# Tuning a helical minibinder against MinC

The target is a probable MinC from Neisseriales, a member of a protein family that helps bacteria position their division septum. The binding site centres on a set of beta strands and their adjoining loops, where hydrophobic side chains lie among charged and polar ones.

Target sequence: MTPAFDVKSARLDALAIRLYTSNITELETLLQQRADQYRNFKGMPFILDLYDFDEPSAFDTATICTLFAKHGLNIIGLRHHNTAWEDTASANGLAFVPAAASDGIPVSPPTTVEPVSISEPVKAQVISQPTVFVNTPIRTGQQVYAENADLIVTGMVSEGAEIIADGNIHVYGPMRGRALAGANGNRSAHIFIHSMQAELVSVAGIYRNFEQDLPPHLHKKPVQVSLKEDRLIIGAIDAE

Starting minibinder, 67 residues: NRRDRDEIIELIRRIVRELARRYPDLARYARLVLQALRRAEEDDDSDAGFLVAAIMFRVLLRRIARR

Modelled complex:
């Protein structure tokens, strides 16, 4: 008997529209002015990026989605760093797309720009703890977590071992295990590895698996791992 | 198999959302778990996303236990 349906994973490329205003009249005016530009995107799926909007209850998601649909823009998802928006996405039939809190430092649009100094997402409520030092080997099956702190490891980190920090990670011994920095969402965290043989690295939940694709020029070399625009940058230290 | 994994992922997603509501000060850890689960669904070639999600879920649980 053939099942009525089956479930498989799938991927869909979508374009993102970042909103800077929730004013319906202003949005409609802009959509009308740019109708020709948006015609080229008819039928493509779009994700609303609502980075600048903090409160789901104050945002009229249904009306805005209807407005975009009226102009041929099919909104299928809602992107935000705060998971409080997930219920709003579900209520409007939208997929929720998580984002990091520091994503998308805005290009200053000409409409409601104040002549105020540069504003960054500020992690004002992060309380740093003293750096955690581990001077002994970290073995298969062991996990070290530096809560609200940097982690410095001078021993080796075995395959199957996990080192995790809310801050930066420095590994001066051979690194064969898994390293996860910025575990509290700190996208500015770095991983420094003296001898790169890691199974996996991650910064702020963005990861890369190296079991079969570590570039040979990085193998057993000093490397730096950082996060830029949702991509891990992995490079030799002092490389030019 | 993939069907069993997708069902487990959805269960974990529901639990993580509830924990985020109950413990709002830890919502950013929950967001990282959810982000890793989404990437695991999108990445057919690797278990790495599921591994990251599992690690971050354990971190979330450790933070809750230490409250």
């Amino acid at each position: 008997m053939t099942p009525a349906f089956d479930v498989k994973s799938a991927r869909l490329d979508a374009l993102a529209i970042r909103l800077y205003t929730s004013n319906i009249t202003e949005l409609e005016t802009l959509l009308q002015q740019r109708a020709d530009q948006y015609r080229n995107f008819k039928g493509m799926p779009f994700i609303l990026d609502l980075y600048d909007f903090d409160e789901p209850s104050a945002f009229d998601t249904a009306t805005i989605c209807t407005l975009f649909a009226k102009h041929g823009l099919n909104i299928i998802g809602l992107r935000h760093h705060n998971t409080a928006w997930e219920d709003t996405a579900s209520a409007n039939g939208l997929a929720f797309v998580p984002a990091a809190a520091s994503d998308g430092i805005p290009v200053s649009p000409p409409t409601t720009v104040e002549p105020v100094s540069i504003s960054e997402p500020v992690k004002a409520q992060v309380i740093s703890q003293p750096t955690v030092f581990v001077n002994t080997p970290i073995r298969t099956g062991q996990q070290v977590y530096a809560e609200n702190a940097d982690l410095i490891v001078t021993g080796m980190v075995s395959e199957g071992a996990e080192i995790i920090a809310d801050g930066n990670i420095h590994v001066y011994g051979p690194m064969r295990g898994r390293a996860l920095a910025g575990a509290n969402g700190n996208r500015s965290a770095h991983i420094f590895i003296h001898s790169m043989q890691a199974e996996l690295v991650s910064v702020a939940g963005i990861y890369r698996n190296f079991e079969q694709d570590l570039p040979p020029h990085l193998h057993k070399k000093p490397v730096q791992v950082s996060l830029k625009e949702d991509r891990l940058i992995i490079g030799a230290i002092d490389a030019e | 198999n993939r069907r069993d994994r997708d069902e487990i992922i959805e269960l974990i997603r529901r639990i993580v959302r509830e924990l985020a509501r109950r413990y709002p000060d830890l919502a950013r850890y929950a967001r990282l778990v959810l982000q890793a689960l989404r990437r695991a669904e999108e990445d057919d070639d690797s278990d790495a996303g599921f591994l990251v999600a599992a690690i971050m879920f354990r971190v979330l649980l450790r933070r809750i236990a230490r409250r």

The binder's third helix runs across the strands, touching target Tyr207, Leu200, Leu180, Ile164 and Tyr145, and pairing arginines with target Glu162, Glu147 and Asp166. Its second helix meets the loop around target Ala183 and Asn184.

All structures and binding outcomes here are computed predictions, and none comes from an experiment. Each mutant is built on and compared with the best design so far, called the reference.

## A48I/V59Y

A48I/V59Y underperforms the starting design in silico by a wide margin. Both positions lie in helix 3, where binder Ala48 rests against target Tyr207 and Asn209, and binder Val59 against target Tyr145 and Ile164. The mutant cannot be placed reliably on MinC, so its contacts are unknown. Larger side chains may crowd the helix off the surface, though either substitution could be responsible.

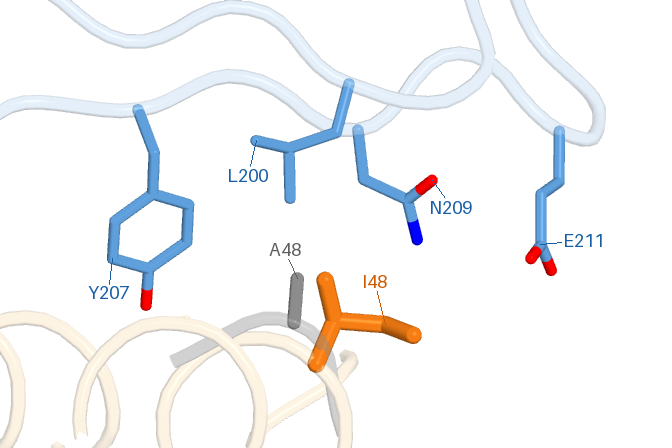
A48I laid onto the reference pose near target Tyr207 and Asn209, with the old side chain gray, the new one orange and target residues blue. Dashes in these pictures mark polar contacts in a single prediction; some don't hold up in repeat predictions, and the text doesn't count them.

## L34H/I55H

L34H/I55H also underperforms heavily in silico. Binder Leu34, in helix 2, has no stable contact with MinC, whereas Ile55, in helix 3, sits against target Glu162, Ile164 and Leu180. No trustworthy pose emerges for the mutant. A polar imidazole plausibly suits that largely hydrophobic patch poorly, although losing Leu34 could also disturb the binder's own fold.

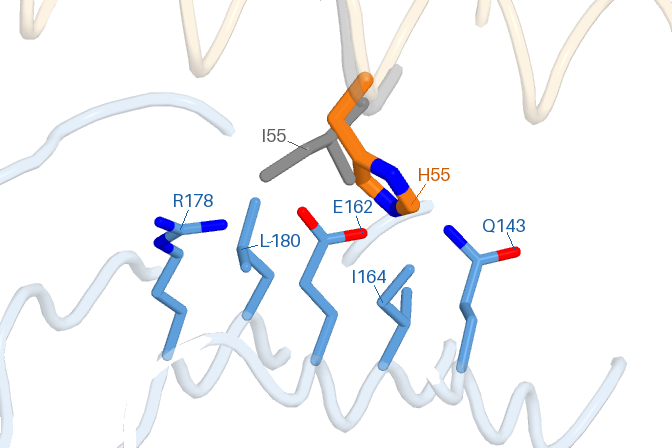
I55H laid onto the reference pose, with target Glu162, Ile164 and Leu180.

## M56H

The single substitution M56H outperforms the starting design in silico and becomes the reference. In helix 3, binder His56 touches target Ala183 just as methionine does. The pose shifts, however, and binder Gln35 gains a hydrogen bond to the backbone of target Ala204. The gain belongs to this substitution, but the local contact does not explain it. Perhaps a compact, partly polar ring settles more easily beside the target's loop.

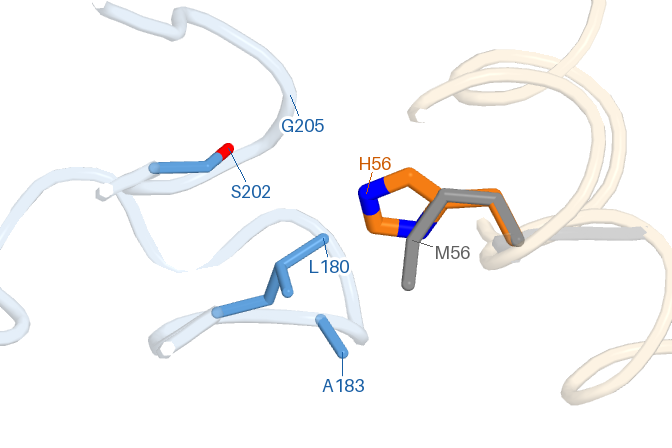
M56H among target Leu180, Ala183, Ser202 and Gly205.

## Y29H/V59F

In silico, Y29H/V59F underperforms the reference severely. Binder Tyr29, in helix 2, hydrogen-bonds to target Asp166 and lies against Ala183 and Asn184, while the shorter histidine only grazes Asn184. Binder Phe59 keeps target Tyr145 but trades Ile164 for Ala183. As the pose moves, the salt bridge from binder Arg58 to target Glu162 also disappears. Lost reach at 29 and extra bulk at 59 may both contribute.

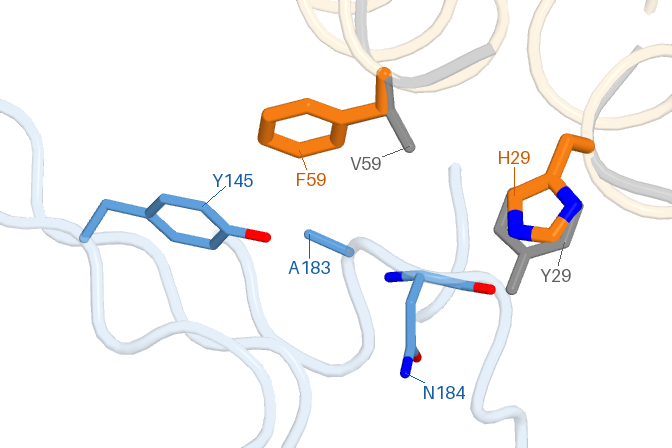
Y29H and V59F with target Tyr145, Ala183 and Asn184.

## D45T/V59I

D45T/V59I roughly matches the reference in silico and is not kept. In the binder loop before helix 3, Thr45 loses the aspartate's hydrogen bond to target Asn209. Binder Ile59 stays on target Tyr145 but leaves Ile164, so a slightly larger branched side chain seems tolerable. The shifted pose also lacks the hydrogen bond from binder Tyr29 to target Asp166, suggesting that this bond alone is not decisive.

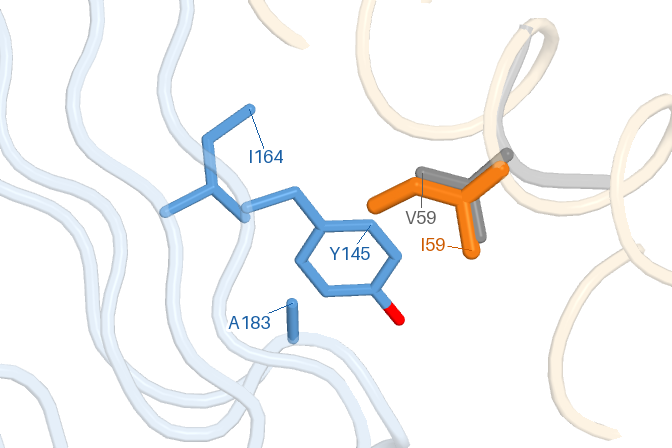
V59I beside target Tyr145, Ile164 and Ala183.

## L51W/V52L

With L51W/V52L, the binder underperforms in silico. In helix 3, Leu51 touches target Arg178, and tryptophan adds Leu180, Leu200 and a hydrogen bond to Glu162. Binder Leu52 keeps target Tyr207 while exchanging Leu200 for Leu180.

These local gains come with a changed pose in which binder Tyr29 and Leu32 both leave target Ala183, and Tyr29 loses its bond to Asp166. A bulkier helix 3 may gain contacts at the expense of helix 2.

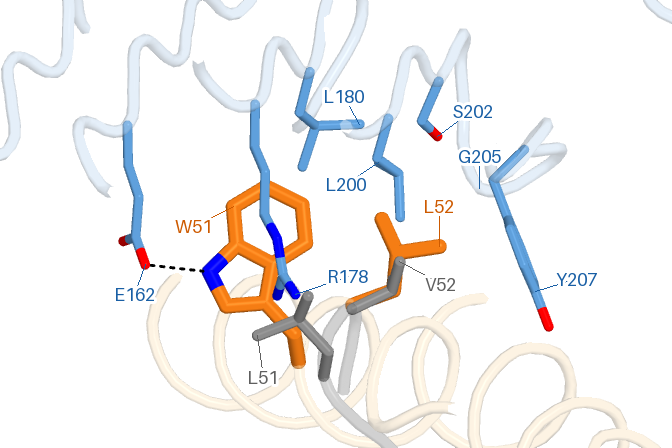
L51W and V52L with target Glu162, Arg178, Leu180, Leu200 and Tyr207.

## L34Q/R63Y

L34Q/R63Y falls far behind, underperforming the reference in silico. Neither residue at binder position 34 engages MinC steadily. Arg63, late in helix 3, forms salt bridges with target Glu147 and Asp166 and leans on Tyr145. Tyrosine offers hydrogen bonds to Tyr145 and Asp166 but no charge, and helix 2 again loses contacts with target Ala183. The acidic pair probably prefers a cation, though replacing Leu34 may carry its own cost.

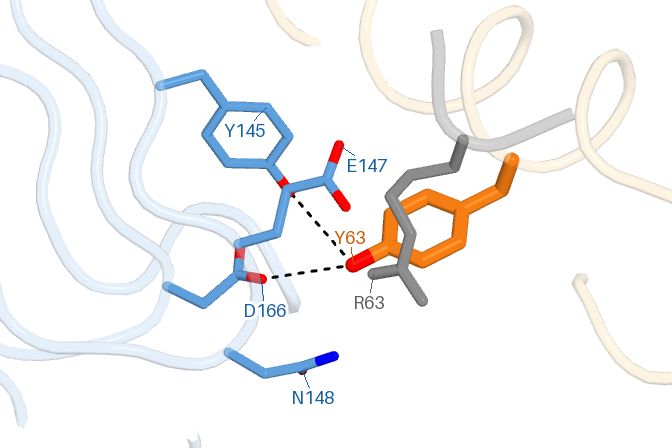
R63Y near target Tyr145, Glu147, Asn148 and Asp166.

## R13H/R58K

R13H/R58K performs on a par with the reference in silico and is set aside. Binder position 13, in helix 1, makes no lasting target contact in either form. In helix 3, Lys58 preserves the arginine's salt bridge to target Glu162 despite a shift in pose, which suggests that either positive side chain can serve.

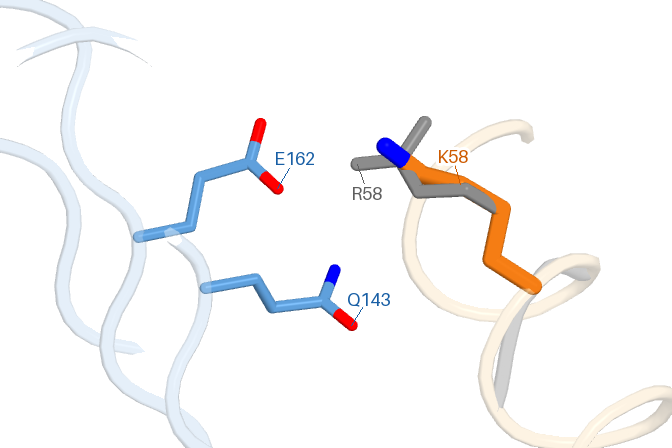
R58K with target Gln143 and Glu162.

## I8A

I8A makes little difference in silico, so the reference stands. Neither side chain at this helix 1 position holds a contact with MinC. The pose adjusts, bringing binder Leu32 onto target Gly205 and His56 onto target Leu180, while binder Asp43 and Asp45 lose hydrogen bonds to target Tyr207 and Asn209, respectively. These changes may offset one another.

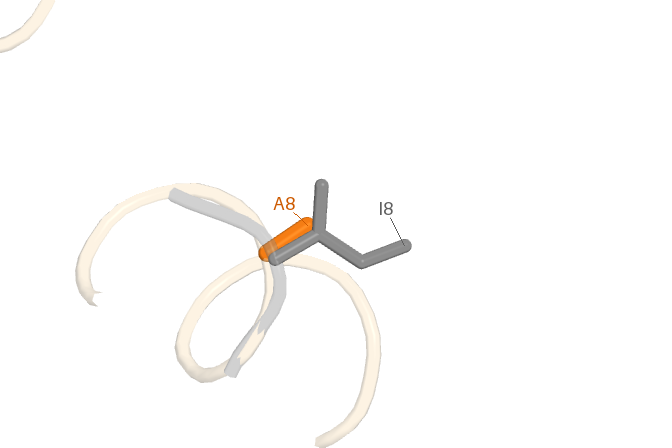
I8A, with no target residue near enough to be drawn.

## D6L/G49A

D6L/G49A outperforms the reference in silico, and both substitutions are carried forward with M56H. Near the start of helix 3, Gly49 only brushes target Tyr207. Alanine packs against that residue and makes a backbone hydrogen bond to it. In the new pose, binder His56 reaches target Leu180, while Gln35, Asp43 and Asp45 give up earlier hydrogen bonds.

Alanine adds a methyl group and favors helices more than glycine does, making it an appealing explanation. Still, binder Leu6 in helix 1 could help indirectly, even though position 6 has no steady target partner before or after.

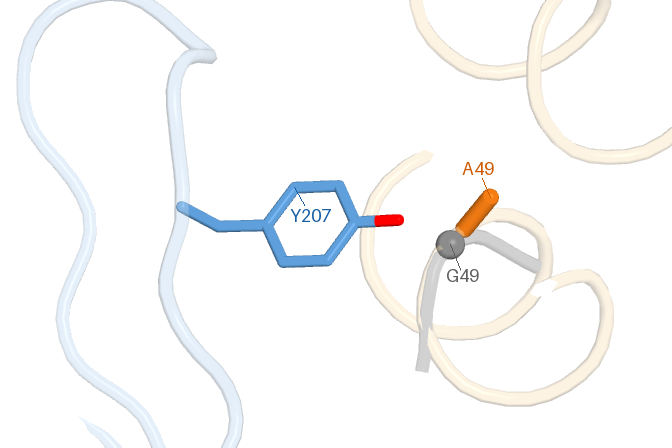
G49A beside target Tyr207.

## Q35D/R63A

The mutant Q35D/R63A underperforms the new reference in silico. Binder Gln35, in helix 2, now hydrogen-bonds to the backbone of target Gly205, and aspartate loses that link. Binder Ala63 gives up all of the arginine's contacts, including the salt bridges to target Glu147 and Asp166. Binder Tyr29 also slips off target Asp166 and Ala183. New contacts form elsewhere but apparently do not compensate. The result again fits a preference for positive charge at 63, without isolating it.

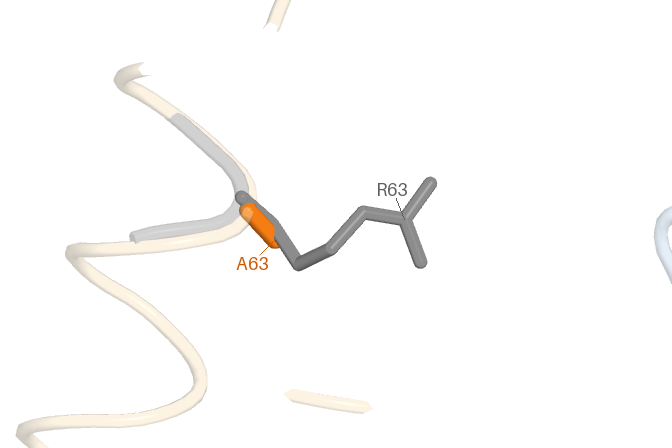
R63A, with no target residue within drawing range.

## E42Y

E42Y comes out about level with the reference in silico and is not adopted. Neither glutamate nor tyrosine at this helix 2 position contacts MinC consistently. Binder Leu32 picks up target Gly205, but the new aromatic ring seems to have nothing on the target to work with.

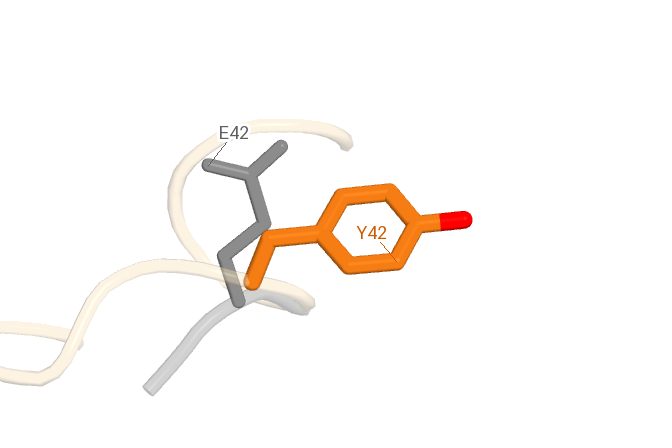
E42Y, with no target residue close enough to appear.

## Y29L/R58N

Y29L/R58N underperforms sharply in silico. Binder Leu29 retains only target Asn184, losing the tyrosine's contacts with Asp166 and Ala183. Short, neutral Asn58 cannot replace the salt bridge to target Glu162. The binder moves, with Leu32 leaving target Ala183 and Gly185, and Arg39 leaving target Tyr207. As with Y29H/V59F, removing the tyrosine accompanies a large setback, but a second interface change clouds the attribution.

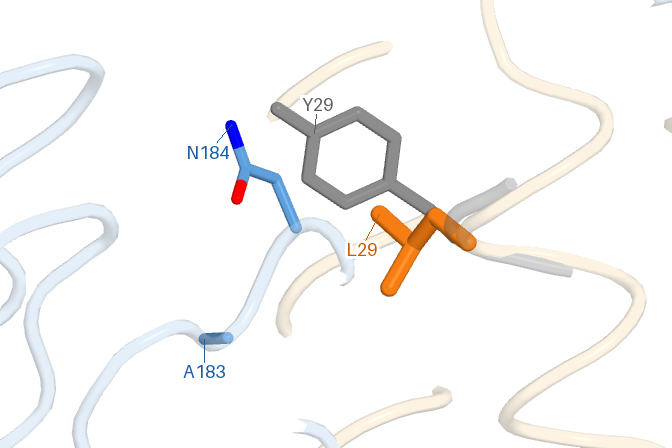
Y29L next to target Ala183 and Asn184.

## A49V/R58S

Against the reference, A49V/R58S underperforms in silico. Binder Val49 still touches target Tyr207, but the pose shifts and the backbone hydrogen bond is gone. Binder Ser58 hydrogen-bonds to target Gln143 in place of the salt bridge to Glu162. The cost could come from the missing charge, from a branched valine fitting less neatly than alanine, or from both.

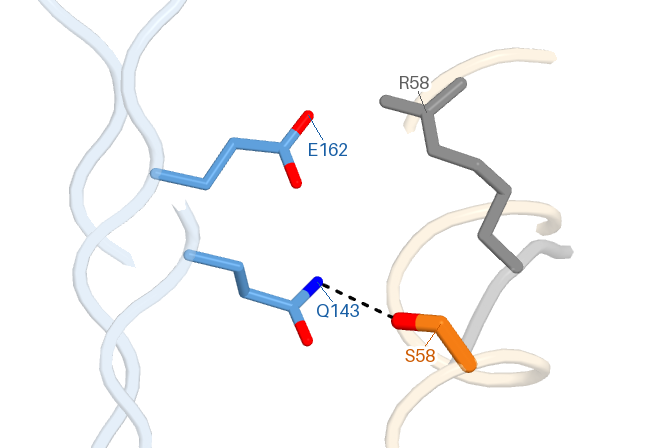
R58S with target Gln143 and Glu162.

## R39F/L51Q

R39F/L51Q essentially ties with the reference in silico and is not retained. In helix 2, Phe39 keeps the arginine's contact with target Tyr207 and adds Ile206. Binder Gln51 barely reaches target Arg178, where leucine packs, and binder Gln35 regains its bond to the target Ala204 backbone. Either both positions are tolerant, or a gain at one hides a loss at the other.

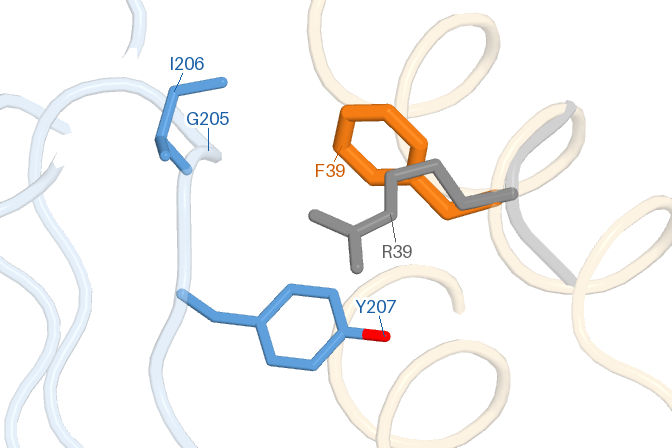
R39F alongside target Gly205, Ile206 and Tyr207.

## D43G/R62Y

D43G/R62Y outperforms the reference in silico and takes its place. Binder Arg62, in helix 3, only skims target Gln143 and Tyr145, whereas tyrosine packs against Tyr145. Binder Leu32 also gains target Gly205. Contact between the two aromatic rings is a plausible source of the improvement. Binder position 43 has no steady target contact in either design, but glycine could help by relaxing that loop.

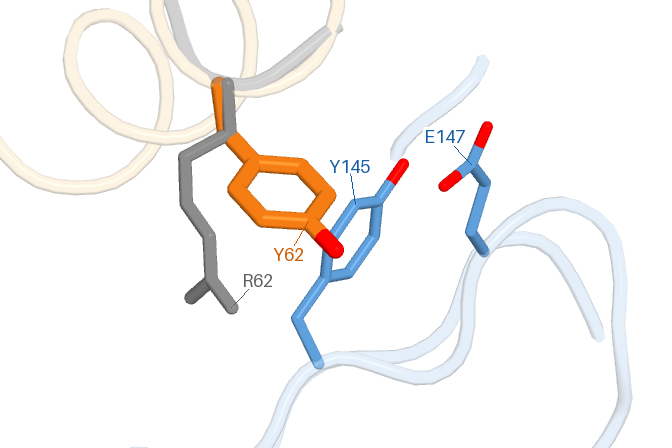
R62Y with target Tyr145 and Glu147.

## R28G

R28G leaves performance in silico about unchanged, and the reference keeps its arginine. Binder Arg28, in helix 2, lies against target Asn184, while glycine makes only glancing contact with Asn184 and Gly185. This side chain appears to contribute little to predicted binding.

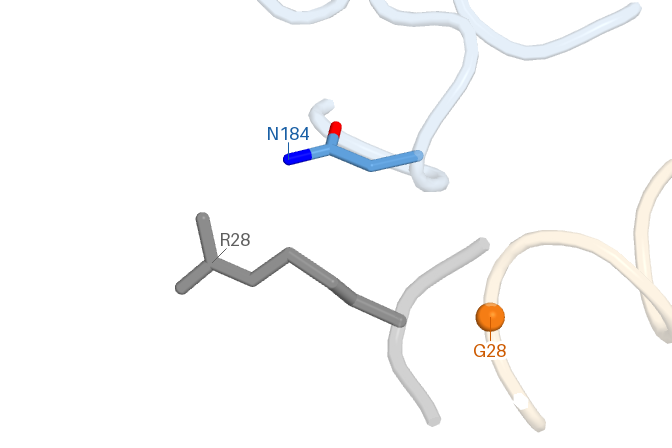
R28G near target Asn184.

## The resulting design: D6L/D43G/G49A/M56H/R62Y

The best design carries these five substitutions and outperforms the start in silico by a large margin.

Final sequence: NRRDRLEIIELIRRIVRELARRYPDLARYARLVLQALRRAEEGDDSDAAFLVAAIHFRVLLYRIARR

Its interface is confidently predicted, with helix 3 along the strands and helix 2 against the neighbouring loops. The model also shows contacts around a helical part of MinC. Binder Ile12, Phe50, Ala54 and Phe57 gather around target Phe41, binder Leu61 touches target Met44, and binder Asp4 forms a salt bridge with target Arg34. No mutant probes these binder positions, so their importance is untested.

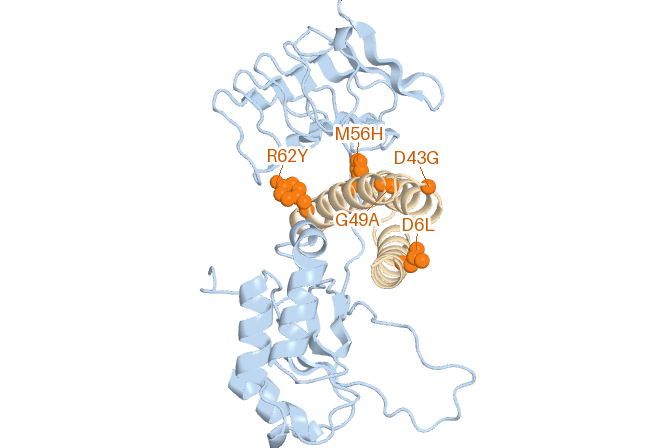
The final complex, with MinC pale blue, the binder pale orange and side chains that differ from the start as orange spheres.

## What MinC wants from a binder

The predictions favor a helix with compact side chains facing the strands: binder Ala48 and Ala49 at target Tyr207, Val52 at target Leu200, and Ile55 and Val59 around target Ile164. Isoleucine is tolerated at 59. Histidine is preferred to methionine at 56, the only improvement traced to a single substitution, and tyrosine at 62 appears to suit target Tyr145.

Around this core, the models favor positive charge facing the target's acids, with arginine or lysine at binder position 58 for Glu162 and arginine at 63 for Glu147 and Asp166. On helix 2, they favor keeping Tyr29 and Leu32 against the loop around target Ala183. Binder positions 8, 13, 28 and 42 accept the substitutions tried with little effect.

The changes to avoid, as inferred from paired substitutions, are large aromatics at 59, extra bulk at 48 or at 51 and 52 together, a polar residue at 55, shorter replacements for Tyr29, and neutral residues at 58 or 63. Extra contacts at one position do not ensure better predicted binding, so each substitution is best judged by how both helices sit afterwards.